Engineer: What is the target, and where does the binder sit on it?

Analyst: It is a bacterial transcriptional regulator of the Rrf2 family. The site is mostly helical, joining the start of the chain to helices near its end, and mixes hydrophobic side chains with charged ones.

Engineer: The target sequence is: MRLSCRGRYVTRAMIELALHHGKEPLPLATIEKNQGISKKYLTQLMGVLKLTGLIRVVRGKNGGYLLARAPSEITLADILYAVEGDMSLIDCVKDAKLCYRSDECISRPTWVELSELIKDYLGTTTLEDILKKGIFLQMSGANK

The starting design, a 76-residue minibinder, is: SSDRIEKAIKLLKELLKMLEKTNDSEKTKEFVKFMKEFLDAAEELFKKGQDDLAEKAIKDFIIYMIIFLLYQDDDD

Predicted complex (target, then binder):
């Protein structure tokens, strides 16, 4: 079970911007360093985020990237819908091979319901919510 | 509602079973252990009629799961 590469990296970039919200515009190199996203790929993701209105770009010597609104006003659904066009997070719902191996496929109806549950919470989970729990996990010794 | 909370707990237990089956790394085992204990606490809150606290715990469970998925190793 995994999130898409695009969905993971765009969300991690937004988390980095949220961590620095209220401060100077964040340089691309800092996002690259802190989130481990190649500069080339990150540039593509930031372009999409700008077009969808989730970030602002500040030009010049002290320029960089900012969230377009507060972390409490941006949901995970906002981010994923802007870059993916849908919110299907669990690839196993899309894996017909797993369902094909089970004639009754009891797990497929469960995965559909689970996907809907997760989708509902993505619509109410903000970047601020993530920051609160992410900081807690870092303080418990999970460094990365 | 009580029905929504009970259904969510059941579905999240199935999610943990699937995660356990599909990833046998030590990091995943430790995460699943943490999440099982967390979900048991949420279920206790629900059984005591503390629906608001149970719903908050379910949301927190989802957030922890999302963070885990966002920062899984890139298939090392």
């Amino acid at each position: 079970m995994r999130l898409s590469c695009r969905g993971r990296y765009v969300t991690r970039a937004m988390i980095e911007l949220a961590l620095h919200h209220g401060k100077e515009p964040l340089p691309l190199a800092t996002i690259e360093k802190n989130q481990g996203i190649s500069k080339k790929y990150l540039t593509q993701l930031m372009g999409v985020l700008k077009l969808t209105g989730l970030i602002r770009v500040v030009r010049g010597k002290n320029g960089g990237y900012l969230l377009a609104r507060a972390p409490s006003e941006i949901t995970l659904a906002d981010i994923l819908y802007a870059v993916e066009g849908d919110m299907s997070l669990i690839d196993c719902v899309k894996d017909a091979k797993l369902c094909y191996r089970s004639d009754e496929c009891i797990s497929r109806p469960t995965w559909v319901e689970l996907s809907e549950l997760i989708k509902d919470y993505l619509g109410t989970t903000t970047l601020e919510d993530i920051l609160k729990k992410g900081i807690f996990l870092q303080m418990s010794g999970a460094n990365k | 509602s009580s029905d929504r909370i009970e259904k969510a707990i059941k579905l999240l237990k199935e999610l943990l079973k699937m995660l356990e089956k599909t990833n046998d790394s030590e990091k995943t085992k430790e995460f699943v252990k943490f999440m099982k204990e967390f979900l048991d606490a949420a279920e206790e809150l629900f059984k005591k009629g503390q629906d608001d606290l149970a719903e908050k715990a379910i949301k927190d469970f989802i957030i922890y799961m999302i963070i885990f998925l966002l920062y899984q190793d890139d298939d090392d």

How do they meet?

Analyst: The binder's first helix lies along the target's Thr110 to Leu117. Its third helix runs past the target's Tyr121 and Lys133 toward Arg8 and Arg12, and ends in a loop. Every structure and effect on binding here is a computed prediction, with nothing measured.

Engineer: What happens with Leu12Met in the first helix, plus Lys56Arg, Ile58Val and Lys59Ile in the third?

Analyst: That mutant shows a large predicted loss. Ile59 still rests on the target's Tyr121, as does Val58, but it cannot make lysine's salt bridge to Asp129 or its hydrogen bond to the Thr124 backbone. Met12 gives up leucine's contact with the target's Leu117, and Arg56 finds no steady partner. The lost polar bonds probably matter, though the substitutions cannot be separated.

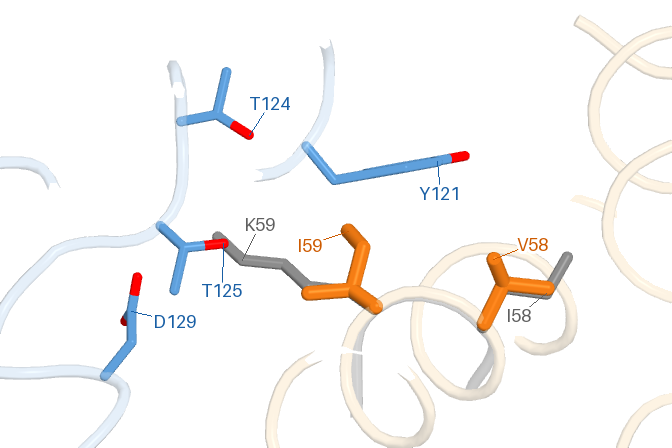
Lys59Ile and Ile58Val near the target's Tyr121, Thr124 and Asp129, with old side chains gray, new ones orange and target residues blue. In every panel, a dashed line is a polar contact in that particular model; the discussion ignores those that don't recur across predictions.

Engineer: And Asp60Ser with Tyr64Asp, both in the third helix?

Analyst: Predicted binding is about unchanged, so neither is kept. Asp60 forms a salt bridge with the target's Lys133, while Tyr64 lies against Lys133 and Leu137. In the mutant, Asp64 takes over the bridge and Ser60 hydrogen-bonds to the same lysine. Moving the charge one helical turn looks like an even trade.

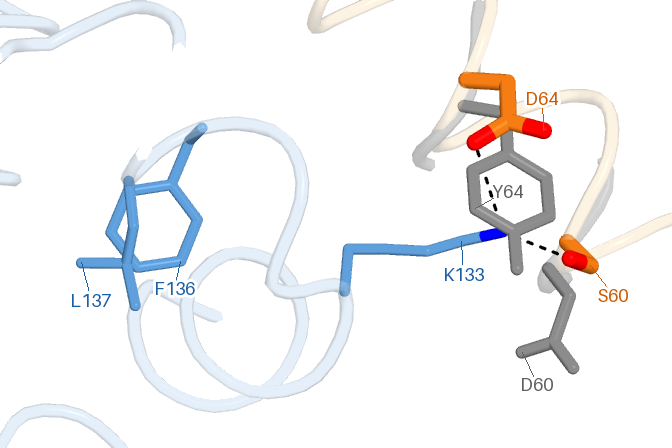
Tyr64Asp and Asp60Ser beside the target's Lys133, Phe136 and Leu137.

Engineer: What about Lys7Trp, Leu12Ala, Ile63Ala and Leu70Glu, spread over both contacting helices?

Analyst: This is expected to be a much weaker binder. Its placement is too uncertain to describe new contacts, so only the old ones offer clues. Lys7 pairs with the target's Glu113, Leu12 covers Leu117, and Ile63 meets Thr125, Ile130 and Lys133. Leu70 nestles against the target's Leu3, Arg8 and Thr11. Shrinking hydrophobic side chains and putting a charge into a packed position could both be costly.

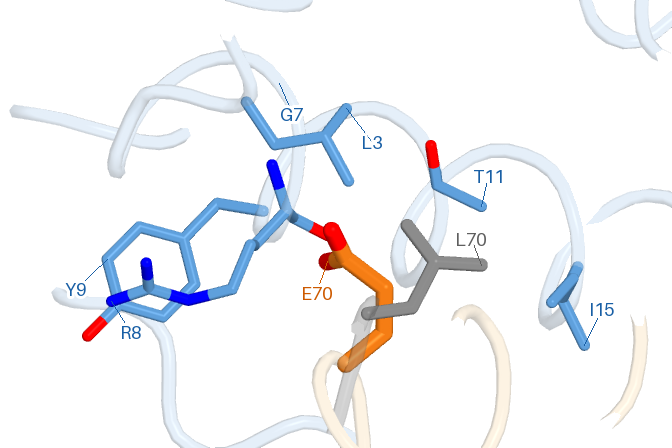
Leu70Glu with the target's Leu3, Arg8, Thr11 and Ile15.

Engineer: How does the mutant with Leu11Ile, Glu55Arg, Tyr64His and Asp75Asn fare?

Analyst: It comes out as a predicted loss. In the first helix, Leu11 spans the target's Glu113, Leu114 and Leu117, but isoleucine, which branches closer to the backbone, misses Leu117. His64 keeps the target's Lys133 and loses Leu137, without the salt bridge aspartate offers. Position 55 only grazes the target and loop position 75 has no steady contact, so thinner packing is the likelier cause.

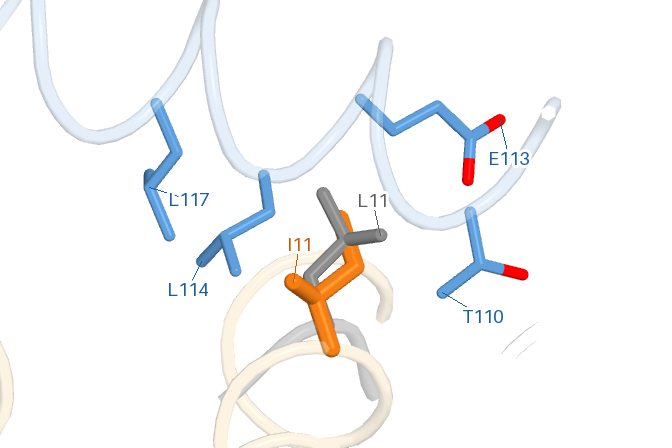
Leu11Ile facing the target's Glu113, Leu114 and Leu117.

Engineer: Suppose the substitutions are Ala8Leu, Leu11Phe, Lys59Pro and Tyr64Leu.

Analyst: The predicted loss is large, and the binder shifts on the target. Leu8 touches the target's Leu117 as alanine does, but Phe11 trades Glu113 and Leu117 for Ile106, and other first-helix contacts fall away. Leu64 holds only the target's Leu137. Pro59 forfeits the Asp129 salt bridge and, lacking a backbone NH, may distort the third helix.

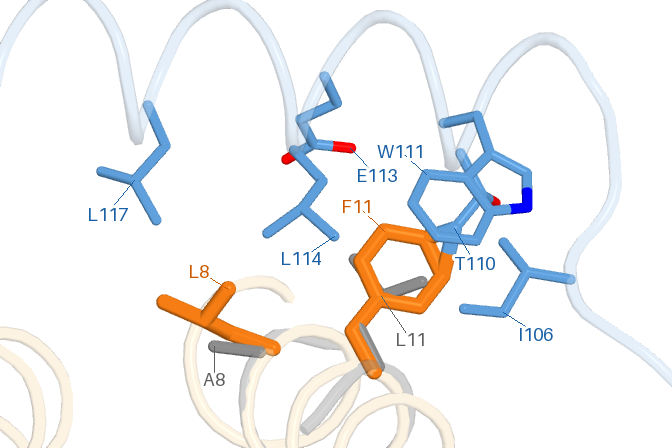
Leu11Phe and Ala8Leu near the target's Ile106, Leu114 and Leu117, with the old binder laid onto the new pose.

Engineer: What do Leu11Met and Lys59Glu do?

Analyst: They are expected to make a weaker binder. Met11 reaches the same target residues as leucine. Glu59 stays on the target's Tyr121 but loses the bonds to Thr124 and Asp129, and brings a negative charge toward that aspartate. I suspect the charge reversal, although methionine is never tried alone.

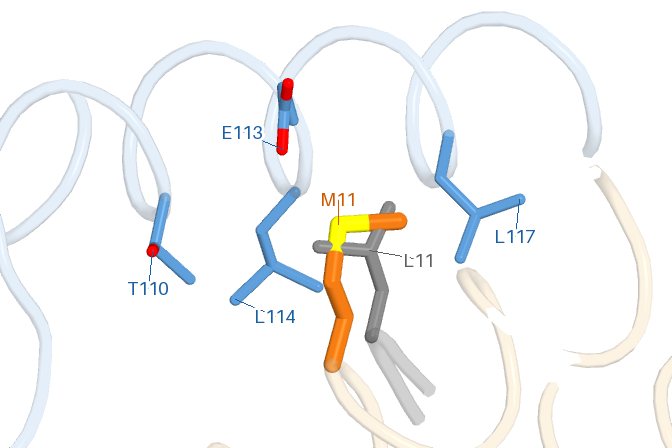
Leu11Met against the target's Glu113, Leu114 and Leu117.

Engineer: What about Ala8Lys and Glu14Leu, both in the first helix?

Analyst: The pair gives a predicted gain and becomes the best design so far. Lys8 keeps alanine's contact with the target's Leu117 and is long enough to hydrogen-bond to Tyr121. Position 14 moves from the target's Thr110 to Ile106, a natural partner for leucine. The binder's Thr22 also picks up a hydrogen bond to the target's Met1 backbone. Either substitution could be responsible.

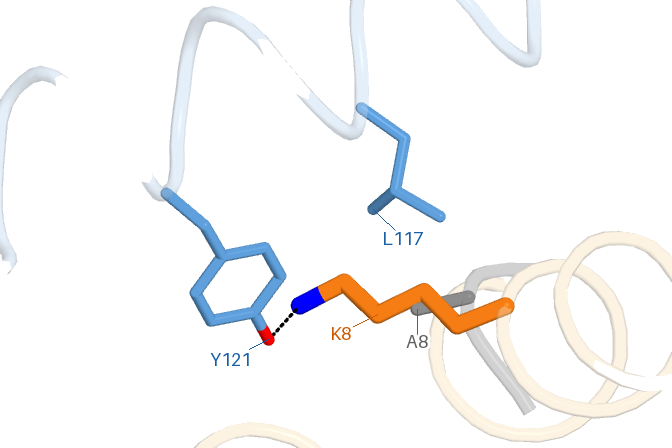
Ala8Lys beside the target's Leu117 and Tyr121.

Engineer: On that background, what comes of Lys59Arg, Tyr64Asp, Ile66Leu and Leu70Ile in the third helix?

Analyst: This mutant is expected to be a stronger binder, and all four carry forward in the best design so far. Arg59 preserves lysine's contacts, including the bridge to the target's Asp129, and its guanidinium group suits an added hydrogen bond to Thr124. Asp64 swaps tyrosine's packing for a salt bridge with the target's Lys133. Leu66 keeps the target's Leu76 and adds Leu122, while Ile70 retains Thr11 but stops packing on Leu3 and Arg8. The binder's Ile67 also gains the target's Ile135 and Phe136. The credit belongs to the set.

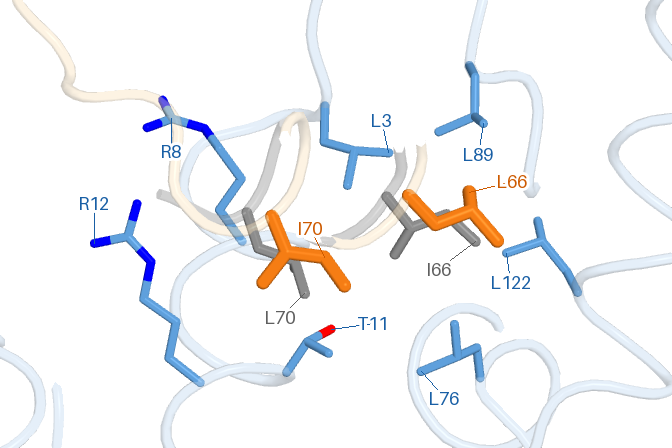
Leu70Ile and Ile66Leu among the target's Leu3, Thr11, Leu76 and Leu122.

Engineer: How about Leu14Phe, Met18Tyr, Ile63Asn and, at the binder's tip, Asp76Tyr?

Analyst: Together they bring a large predicted loss. Phe14 stays on the target's Ile106, while Tyr18 keeps Trp111 and exchanges Ile106 for Leu98. Asn63 replaces packing on the target's Thr125 and Lys133 with a hydrogen bond to Thr125, and the nearby binder residue Arg59 loses its salt bridge. Tyr76 lets go of the target's Arg2. A polar side chain at 63 may unsettle the third helix's fit, or the rings may crowd the first.

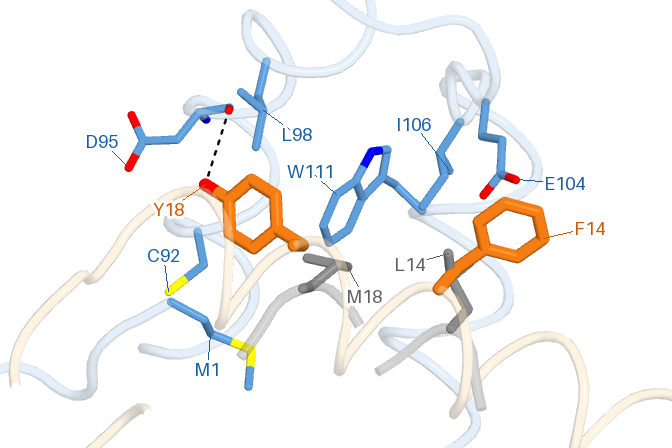
Met18Tyr and Leu14Phe near the target's Leu98, Ile106 and Trp111.

Engineer: And Met18Ile, Asp60Ser, Ile62Met and Asp75Asn?

Analyst: That is a predicted gain, making this the best design so far with all four kept. Met18 touches the target's Ile106 and Trp111, and Ile18 adds Met1 and Leu98, apparently filling that hydrophobic patch better. Ser60 hydrogen-bonds to the target's Lys133 in place of a salt bridge, with the binder's Asp64 still supplying the charge. Met62 keeps the target's Tyr121 but not Leu117, and Asn75 just brushes Arg2. Ile18 is a plausible contributor, but nothing isolates it.

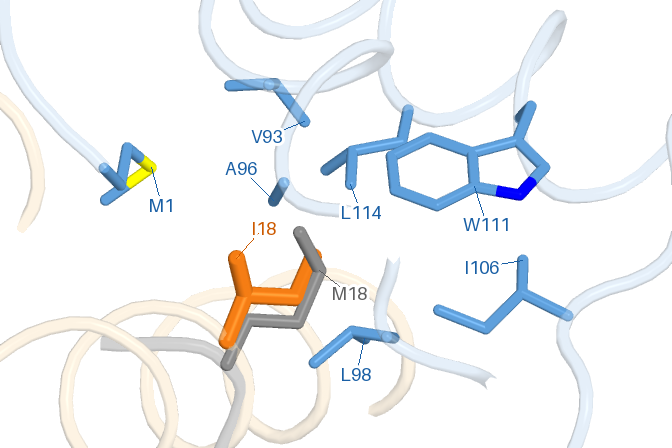
Met18Ile surrounded by the target's Met1, Leu98, Ile106 and Trp111.

Engineer: What is the effect of Lys7Ile, Leu11Phe, Leu69Val and Tyr71Phe?

Analyst: A far weaker binder is expected. Ile7 loses the salt bridge to the target's Glu113. Phe11 keeps leucine's partners, but the binder's Leu12, Ile18 and Leu19 each shed contact, suggesting that the ring nudges the first helix. Near the end of the third helix, Val69 trades the target's Met1 for Arg2. Phe71 remains well packed but has no hydroxyl for the hydrogen bond to the target's Gln35.

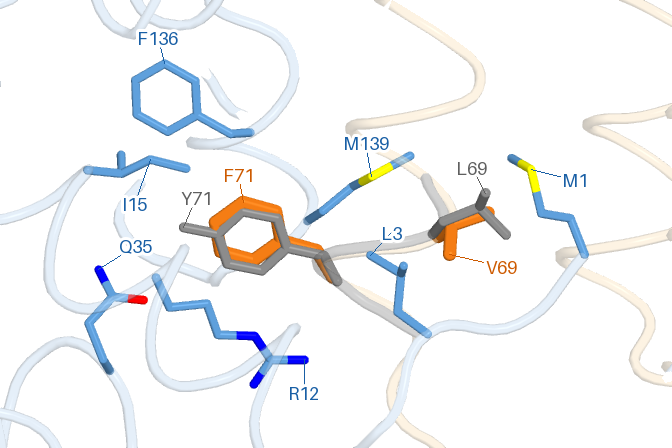
Tyr71Phe and Leu69Val with the target's Met1, Leu3, Arg12, Gln35 and Phe136.

Engineer: What about Phe34Met in the second helix, with Asp73Pro in the terminal loop?

Analyst: The prediction hardly moves, and neither is adopted. Phe34 has no steady target contact, and methionine only skims the target's Ile135. Position 73 binds the target's Arg2 through its own backbone, and proline preserves that hydrogen bond, which may explain the tolerance.

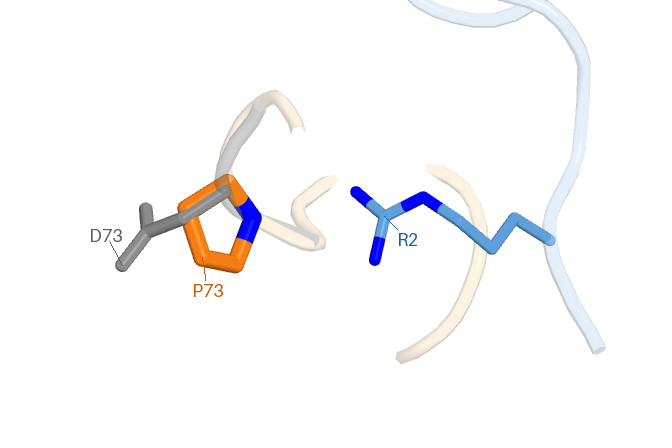
Asp73Pro next to the target's Arg2.

Engineer: Do Asp3Ala and Lys7Arg, early in the first helix, change anything?

Analyst: There is no real predicted difference, so the best design so far stands. Position 3 stays clear of the target either way. Arg7 makes the same salt bridge to the target's Glu113 as lysine, so either positive side chain seems to serve.

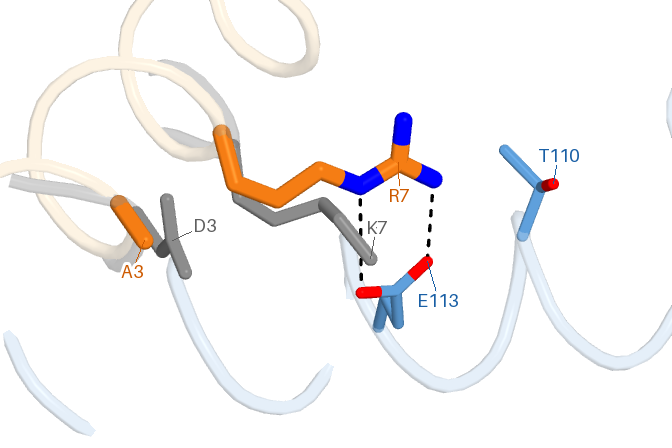
Lys7Arg and Asp3Ala with the target's Thr110 and Glu113.

Engineer: What if Asp73Pro is paired with Thr22Asp in the first helix?

Analyst: Predicted binding stays level, and both are set aside. Asp22 hydrogen-bonds to the target's Met1 backbone as threonine does, and Pro73 still holds Arg2. The binder's Tyr71 loses its bond to the target's Gln35 while packing improves around Thr125, so that bond may be dispensable.

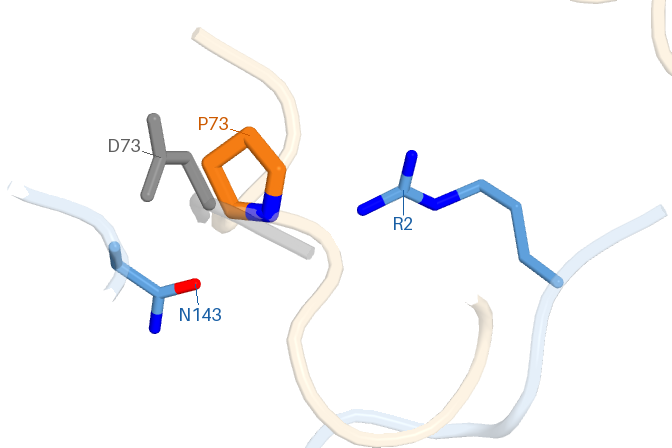
Asp73Pro with the target's Arg2 and Asn143.

Engineer: And Ile58Val in the third helix, with Gln72Met in the loop?

Analyst: They give neither a predicted gain nor a loss, and are not kept. Position 58 now only grazes the target's Tyr121, whichever side chain it has. Met72 loses glutamine's hydrogen bond to the target's Met1, but keeps the packing on Arg2 and its own backbone bonds to Arg8 and Arg12, which need no particular side chain.

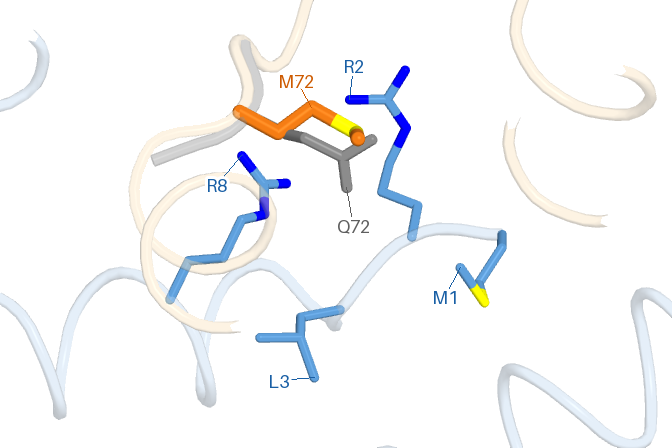
Gln72Met beside the target's Met1, Arg2 and Arg8.

Engineer: How do Lys7Arg and Thr22Asp behave together?

Analyst: The mutant is expected to bind about as well as the best design so far, and does not replace it. The salt bridge to the target's Glu113 and the hydrogen bond to its Met1 both survive, as when these substitutions have other companions.

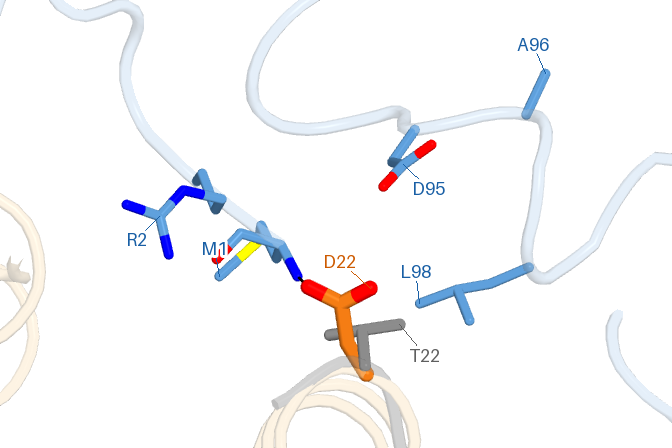
Thr22Asp near the target's Met1, Arg2 and Leu98.

Engineer: What about Lys8Glu, with Asp76Glu at the tip?

Analyst: Predicted binding is much the same, so these are left out. Glu8 lies on the target's Leu117 like lysine and hydrogen-bonds to Tyr121, a bond Lys8 no longer makes in the best design so far. The sign of the charge seems unimportant here. Glu76 keeps aspartate's backbone bond to the target's Arg2.

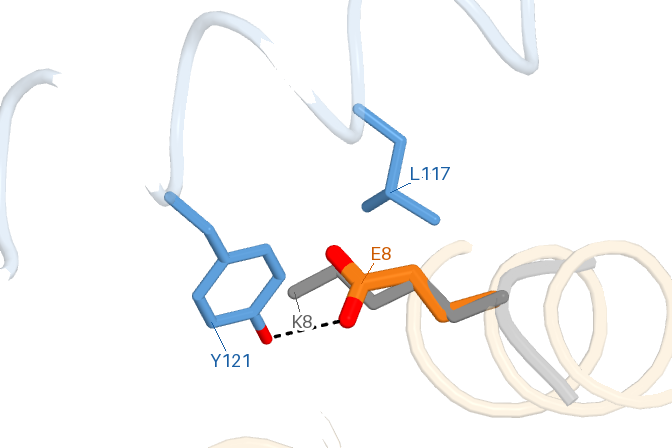
Lys8Glu beside the target's Leu117 and Tyr121.

Engineer: Which design is best overall?

Analyst: The one combining Ala8Lys, Glu14Leu, Met18Ile, Lys59Arg, Asp60Ser, Ile62Met, Tyr64Asp, Ile66Leu, Leu70Ile and Asp75Asn. It shows a large predicted gain over the start, with a confidently modelled interface. Its sequence is: SSDRIEKKIKLLKLLLKILEKTNDSEKTKEFVKFMKEFLDAAEELFKKGQDDLAEKAIRSFMIDMLIFLIYQDDND

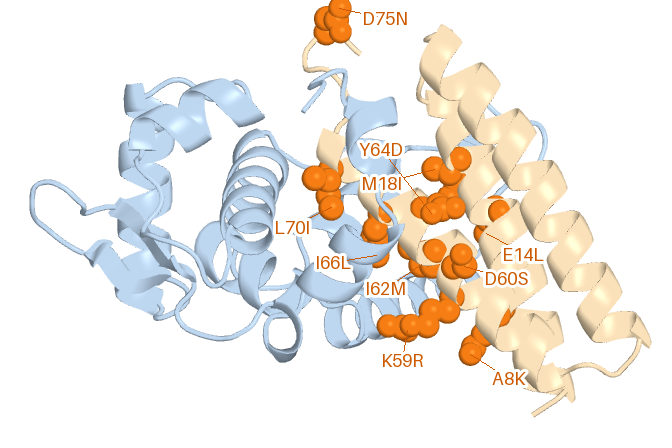
The final complex, with the target pale blue, the binder pale orange and side chains that differ from the start as orange spheres.

Engineer: So what does this target want from a binder?

Analyst: The predictions favor two hydrophobic helix faces edged with matched charges. On the binder's first helix, that means leucines at 11 and 12 against the target's Leu117, and aliphatic side chains at 14 and 18 for the patch around Ile106 and Trp111. On the third, it means hydrophobic residues at 62, 63, 66, 67, 69 and 70, with Tyr71 against the target's Arg12 and Phe136.

They also favor a positive side chain at binder position 7 for the target's Glu113, another at 59 for Asp129, and an acid at 60 or 64 for Lys133. The loop holds the target's Arg2 and Arg8 largely through its backbone and tolerates several substitutions, though the binder's Asp74 keeps a salt bridge to Arg8.

The things to avoid are removing the positive charge at binder positions 7 or 59, replacing Leu11, putting rings at 14 and 18, and making 63 or 70 small or polar. Each appears only in mutants with predicted losses, though always alongside other substitutions, so no single culprit is certain.